Client: What surface does this nanobody cover on its target, an acyl carrier protein from Myxococcia?

Target: MGSQGPDIDRTAFTEPISTERGTAMIARDELLNTFRRIASEVAEKEIPLPTETTPISDLGIDSLGMLEIVGSMEREFQIQIPDDQLVGISTVAQLVDLVQKRTDKVA

Starting nanobody: DVQLQASGGGSVQAGGSLRLSCVASQNISDFATLGWYRQVPGSQRERVALIFRGRAFYAGSVEGRFTISRDNAKNSIYLQMNNLKPEDSAVYYCRAYDRRSYWGQGTQVTVSS

Predicted starting complex, target first:
């Protein structure tokens, strides 16, 4: 007489993907890609895929170049970043966070 | 598109002065940043001075000796260079940025000992 019943391994590990919020901010990937394009122009060389904790100075960009990047991003995203918020910005993450915050307030 | 025409270079002895000019083909108030760069052959171009939000900023090597300014009526930016040193010898380029960079053709500055 026959063997045991059918194989019932139907457990699927399908984790639900978090639902996006209603009105989405500019995607962080878009901000990072824009930063890389602008930084490459400012540094006059191709910028590799940085980690967000990378100091902007390690990309070959000095303090004047930092101001060019800020001005370029302000134009690209039609924002204004207050001067006092630029103090102490030194990493890619810090700049991108600041731009993202300013675009959220305009939206 | 936007044309930038740089001029005012030349040869001077150390301690001398020169004034560079850069004329834009459109209103310079439309640009996010305006600046001067310089390049010695075989080296990367370096930033010298920048106008950002109407304020002037300088590389440390030229601060106190160079002054960037603009004249919106003439669509021009300037670089007044005082107390020139042989190390300041380079081709100087003006740059304007609004969504992309526009560069002048460069003007040679030569400072003799």
């Amino acid at each position: 007489m026959g063997s045991q019943g059918p194989d019932i391994d139907r457990t699927a590990f399908t984790e639900p993907i978090s639902t996006e919020r209603g009105t989405a901010m500019i995607a962080r990937d878009e901000l990072l890609n824009t930063f890389r394009r602008i930084a490459s122009e400012v540094a006059e060389k191709e910028i590799p895929l940085p980690t967000e904790t990378t100091p902007i100075s390690d990309l070959g960009i000095d303090s004047l170049g930092m101001l060019e990047i800020v001005g370029s991003m302000e134009r690209e995203f039609q924002i204004q970043i207050p001067d006092d918020q630029l103090v102490g910005i030194s990493t890619v993450a810090q700049l991108v966070d600041l731009v993202q915050k300013r675009t959220d307030k305009v939206a | 598109d936007v044309q930038l025409q740089a001029s005012g270079g030349g040869s001077v002895q150390a301690g001398g002065s020169l004034r560079l000019s850069c004329v834009a083909s459109q209103n310079i108030s439309d640009f996010a940043t305006l600046g001067w760069y310089r390049q010695v052959p075989g080296s990367q171009r370096e930033r010298v001075a920048l106008i950002f939000r109407g304020r002037a900023f300088y590389a440390g090597s030229v601060e106190g000796r160079f002054t960037i300014s603009r004249d919106n009526a003439k669509n021009s930016i300037y670089l007044q260079m005082n107390n020139l040193k042989p190390e300041d010898s380079a081709v100087y380029y003006c740059r304007a940025y609004d969504r992309r960079s526009y560069w002048g053709q460069g003007t040679q500055v030569t400072v003799s000992s």

Consultant: A mostly helical, acidic face, including the target's E41, E68, E74 and D83, along with hydrophobic L64 and L67 and basic R75. Numbering is sequential along each chain, with no antibody scheme. Every structure and outcome here is computed, and no binding has been measured.

Client: The binder's R95, in CDR3, forms a salt bridge with target E68. Does R95->E give the target a stronger partner?

Consultant: No, a weaker one is predicted. E95 sits close to E68, probably turning attraction into repulsion. The starting sequence remains the working design.

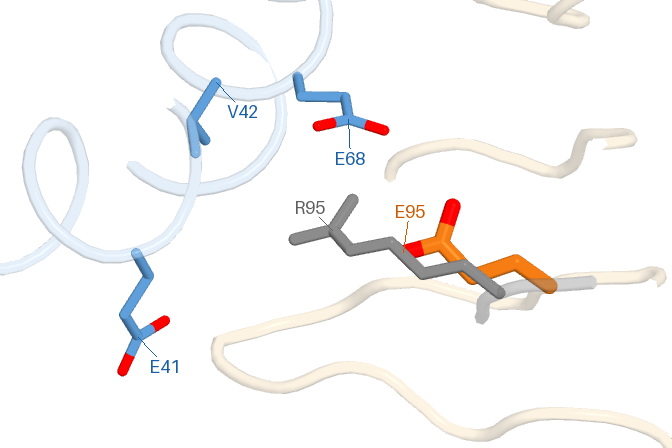
R95->E near target E41, V42 and E68, with the old side chain gray, the new one orange and target residues blue. Throughout, dashed lines are the polar contacts of just the one model drawn; the text follows the consensus of the predictions, so the two can differ.

Client: In CDR1, S29 grazes target R75; in CDR3, S101 lies against target E41, hydrogen bonding through side chain and backbone. Is S29->E with S101->A an improvement?

Consultant: Yes, a predicted improvement, and both enter the working design. E29 still only grazes R75, while A101 keeps the backbone bond and contact with E41. The serine hydroxyl looks dispensable, but neither replacement can be credited alone.

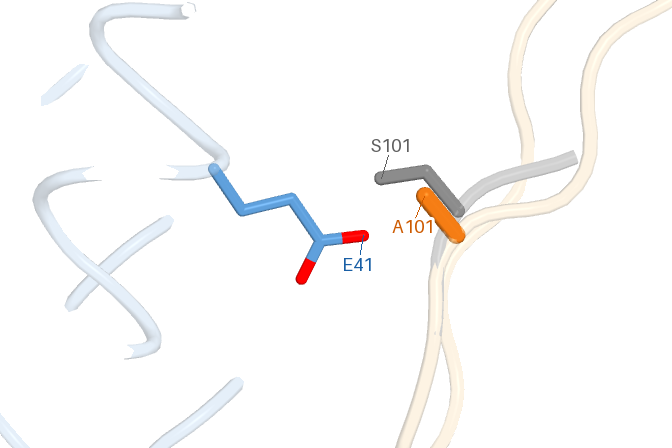
S101->A beside target E41.

Client: CDR1's A32 rests against target G71 and R75. Is A32->G neutral for binding?

Consultant: No, it's predicted to be detrimental. Glycine hardly reaches R75, binder F31 loses its backbone bond to that residue, and binder L50 shifts from target L67 to L64. The methyl group may help seat the loop.

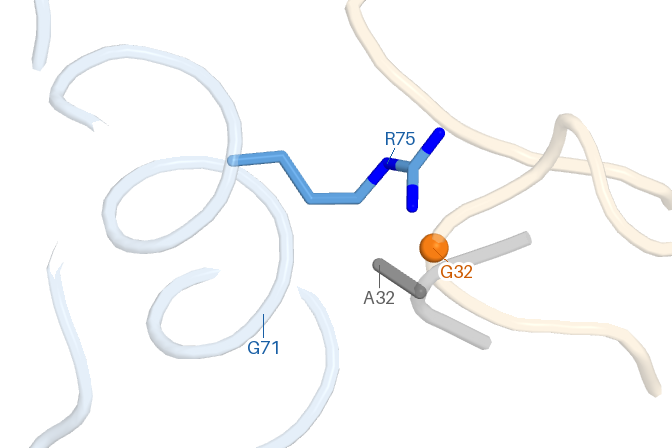
A32->G beside target G71 and R75.

Client: R53, in CDR2, forms salt bridges with target E74 and D83 and hydrogen bonds to the backbone of I81. Does R53->Y make a stronger partner?

Consultant: No, a far weaker one in the prediction, with no reliable binding arrangement. Tyrosine lacks the positive charge this acidic site appears to need.

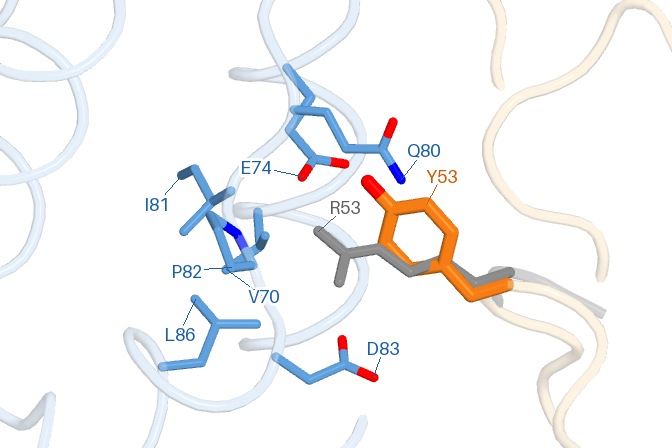
R53->Y laid onto the earlier design's pose, near target E74, I81 and D83.

Client: CDR1's T33 touches target E68, and CDR2's F52 lies against target L67 and V70. Is T33->R with F52->L an improvement?

Consultant: No, it's modelled as a step backward. R33 gains salt bridges with target E41 and E68 and a hydrogen bond to S72, and L52 touches L67 and E68. But binder F31 loses its bond to R75, among other shifts. New charge pairs may not repay disturbed neighbors, though either replacement could be responsible.

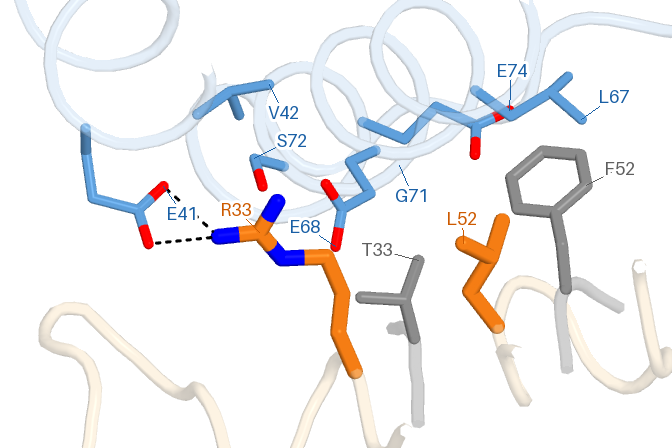
T33->R and F52->L near target E41, L67, E68 and S72.

Client: The binder's A101 sits against target E41 and bonds to it through the backbone. Is A101->E neutral?

Consultant: No, it's expected to weaken binding. Those contacts give way to a carboxylate close to E41, so repulsion is the likely cause.

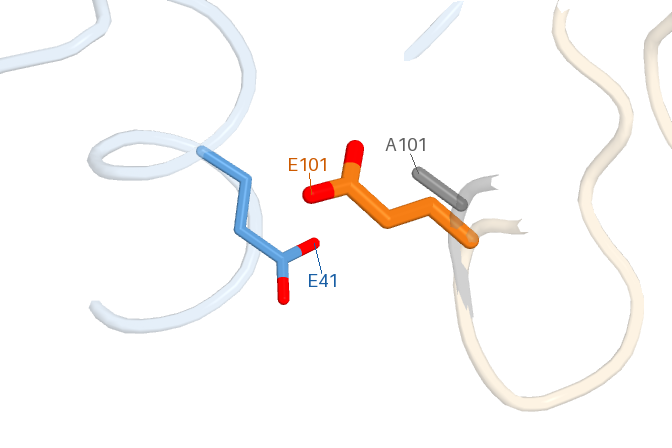
A101->E beside target E41.

Client: In CDR2, F52 contacts target L67 and V70, and R55 pairs with target D83. Do F52->W and R55->Y give a stronger partner?

Consultant: No, a weaker one is computed. W52 keeps L67 but trades V70 for L86, and Y55 finds no lasting contact. The larger ring may fit poorly, though this variant cannot separate that from the lost salt bridge.

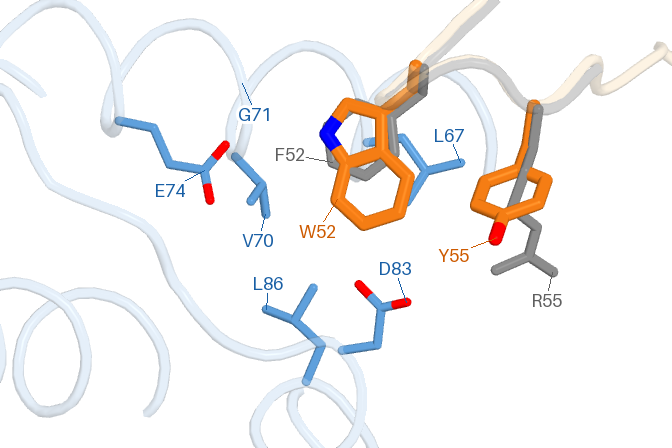
F52->W and R55->Y near target L67, V70, D83 and L86.

Client: Binder R53 holds target E74, D83 and the I81 backbone, while binder R95 pairs with E68. Is R53->K with R95->E an improvement?

Consultant: No, a predicted step backward. Lysine preserves those interactions, but E95 again faces E68. Since R95->E hurts alone, it could explain the loss; lysine's own effect stays unresolved.

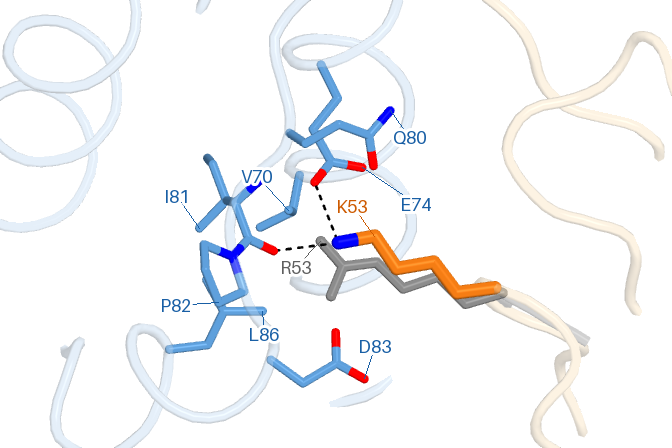
R53->K near target E74, I81 and D83.

Client: R100, in CDR3, only brushes target E41. Is R100->T neutral?

Consultant: No, it's predicted to be beneficial, and it joins the working design. Threonine also just brushes E41, but its neighbors change. Binder Y97 meets target E68, R99 meets E76, and D98 exchanges its salt bridge with R75 for a backbone bond to S72. The gain may come from the loop settling differently.

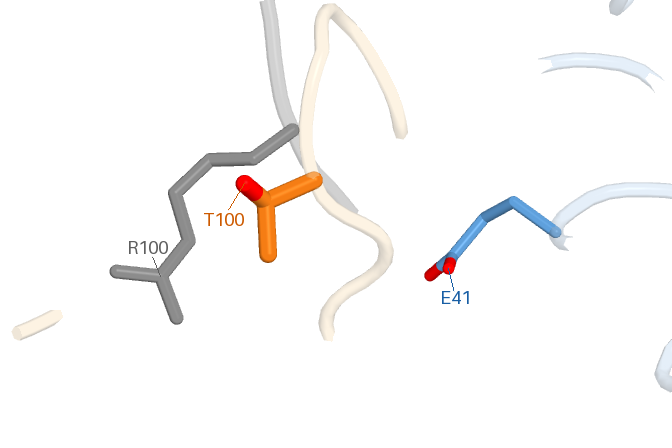
R100->T near target E41.

Client: With that CDR3, binder A32 still rests against target G71 and R75. Does A32->G now give a stronger partner?

Consultant: No, a weaker one is again predicted. Glycine keeps only faint contact with R75, and binder F31 again loses its backbone bond. The repetition suggests that CDR1 needs a side chain here for support.

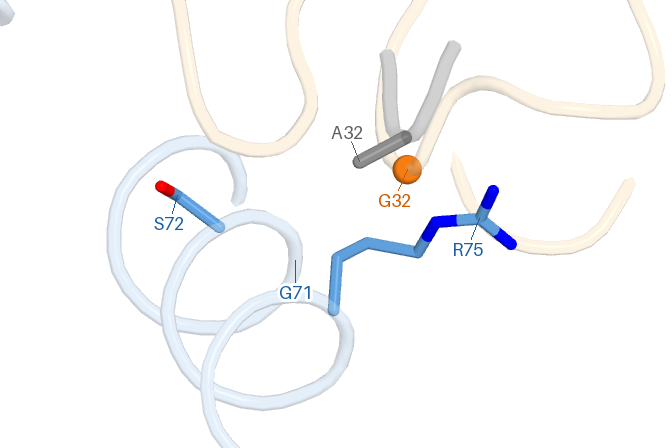
A32->G near target G71, S72 and R75.

Client: CDR2's A56 has no consistent contact with the target. Is A56->T an improvement?

Consultant: No, it's modelled as on par, so alanine stays. Threonine makes no consistent contact either, which probably explains the tolerance.

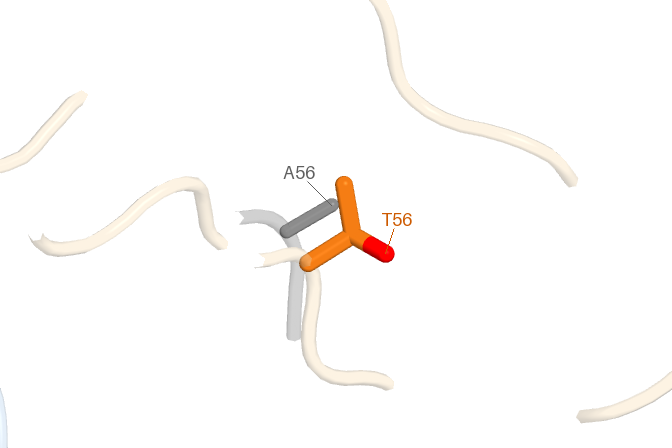
A56->T, with no target residue close enough to draw.

Client: Binder R55 forms a salt bridge with target D83. Is R55->E neutral?

Consultant: Yes, about neutral in the prediction, and it isn't kept. E55 doesn't engage the target, while binder R99 gains a backbone bond to target R37. The bridge seems expendable, perhaps because R53 also pairs with D83. That casts suspicion on F52->W in the earlier pair, without proving it.

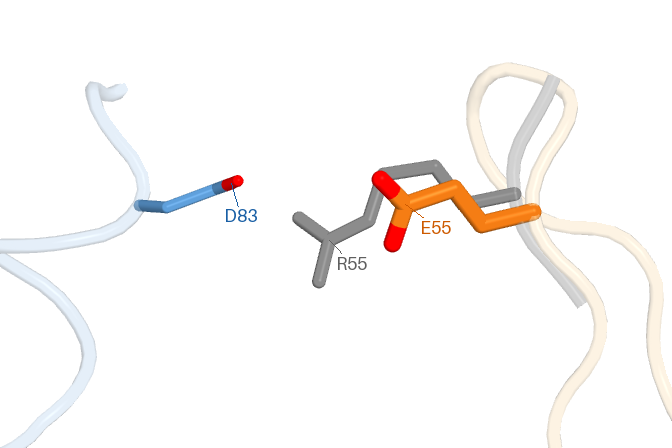
R55->E near target D83.

Client: CDR2's Y58 makes slight contact with target L64. Does Y58->V give a stronger partner?

Consultant: No, an equivalent one is expected, so tyrosine stays. Valine is just as peripheral, suggesting the ring adds little to the interface.

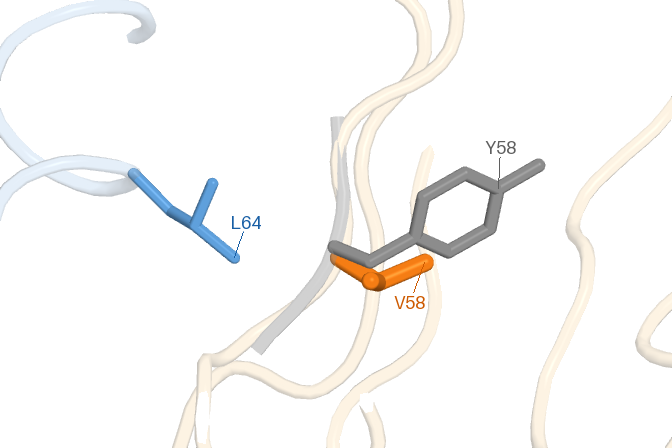
Y58->V near target L64.

Client: R99, in CDR3, lies against target E76 and forms a salt bridge with it. Is R99->K an improvement?

Consultant: No, it's computed to be on par, and arginine stays. Lysine keeps the contact without the bridge, so that charge pair probably contributes little.

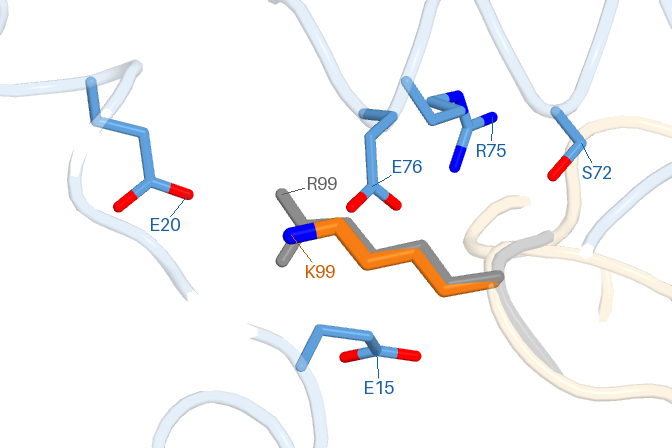
R99->K near target S72, R75 and E76, with the old binder laid onto the new pose.

Client: Is R53->I neutral, given the binder arginine's links to target E74, D83 and the I81 backbone?

Consultant: No, it's predicted to be severely detrimental, leaving no trustworthy pose. Isoleucine offers neither charge nor a side-chain hydrogen bond donor. With tyrosine faring similarly and lysine keeping the contacts, positive charge looks like the requirement.

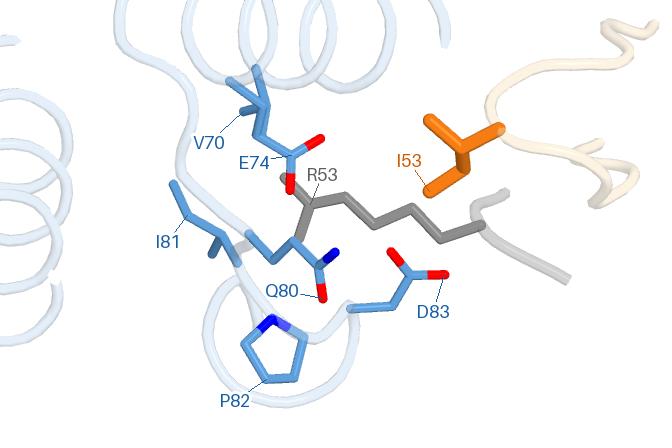
R53->I near target E74, I81 and D83.

Client: CDR1's F31 hydrogen bonds to target R75 through its backbone. Does F31->W give a stronger partner?

Consultant: No, a weaker one is modelled. Tryptophan loses that bond and merely skims R75. CDR3 regains the D98 salt bridge with R75 but loses contacts with target E68, S72 and E76. The bulkier ring may unsettle both loops.

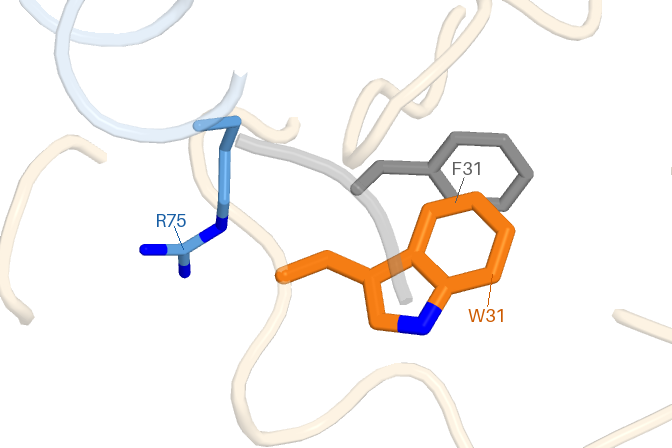
F31->W beside target R75.

Client: Binder D30 makes a backbone bond to target R75, and binder A32 touches G71 and R75. Is D30->E with A32->S an improvement?

Consultant: No, the prediction is on par, and neither is kept. Both positions retain their contacts. A backbone bond can survive a side-chain swap, and serine, unlike glycine, apparently fills alanine's place.

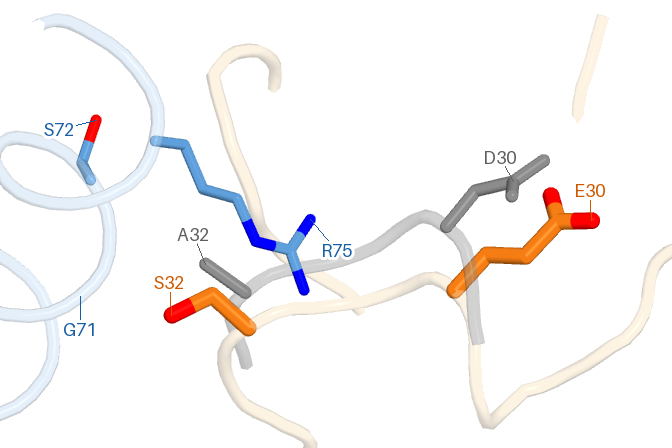
D30->E and A32->S near target G71, S72 and R75.

Client: CDR3's D98 bonds through its backbone to target S72. Is D98->S neutral?

Consultant: No, it's predicted to be beneficial, and it is carried forward. Serine keeps that bond, while binder R99 no longer lies against target E76. Binder W103 gains contact with target E44, but it does so in several neutral variants too, so the contacts don't explain the gain. Shedding a negative charge near an acidic surface may help.

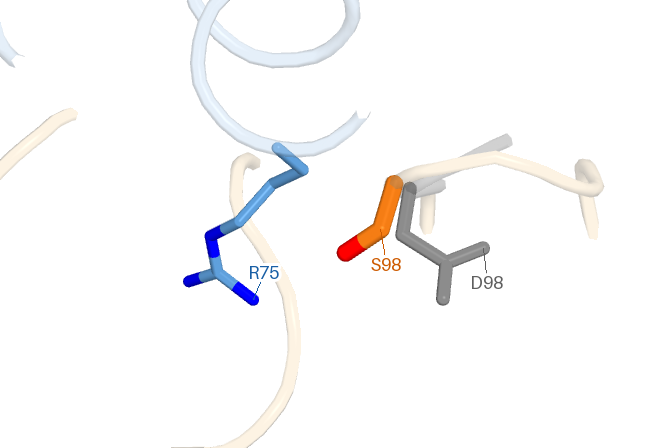
D98->S near target R75.

Client: Which design is best overall?

Consultant: The one carrying S29->E, R100->T, S101->A and D98->S. It is predicted to bind far better than the start, with a confidently modelled interface.

Final nanobody: DVQLQASGGGSVQAGGSLRLSCVASQNIEDFATLGWYRQVPGSQRERVALIFRGRAFYAGSVEGRFTISRDNAKNSIYLQMNNLKPEDSAVYYCRAYSRTAYWGQGTQVTVSS

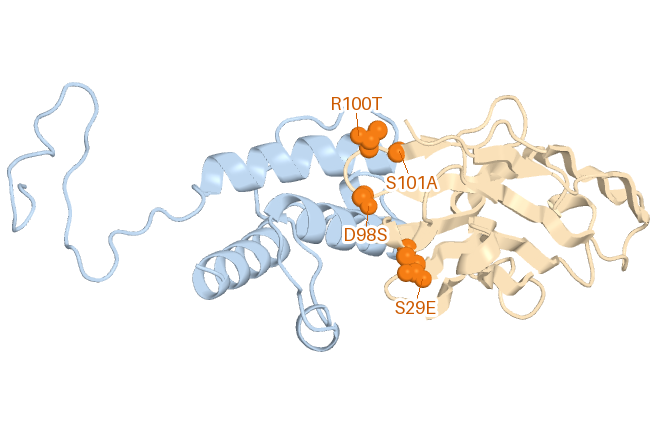
The final complex, with the target pale blue, the binder pale orange and side chains that differ from the start as orange spheres.

Client: What does this target want from a binder?

Consultant: The predictions favor positive charge at particular sites: above all binder R53, between target E74 and D83, and also R95, against E68. The charge pairs made by binder R55 and R99 matter much less. Framework Y37, R45 and R47 also engage the target's acids, though they are never varied.

The target's L64 and L67 are covered by hydrophobic binder residues L50, F52 and F57; both variants that replace F52 fare worse, each with a second replacement. Around target R75, the predictions favor keeping the CDR1 backbone bonds, with phenylalanine at binder position 31 and a small side chain at 32. In CDR3, Y97 lies across the target, and the favored design has small, uncharged residues at 98, 100 and 101.

The predictions argue against an uncharged residue at binder position 53, glutamate at 95 or 101, glycine at 32 and tryptophan at 31.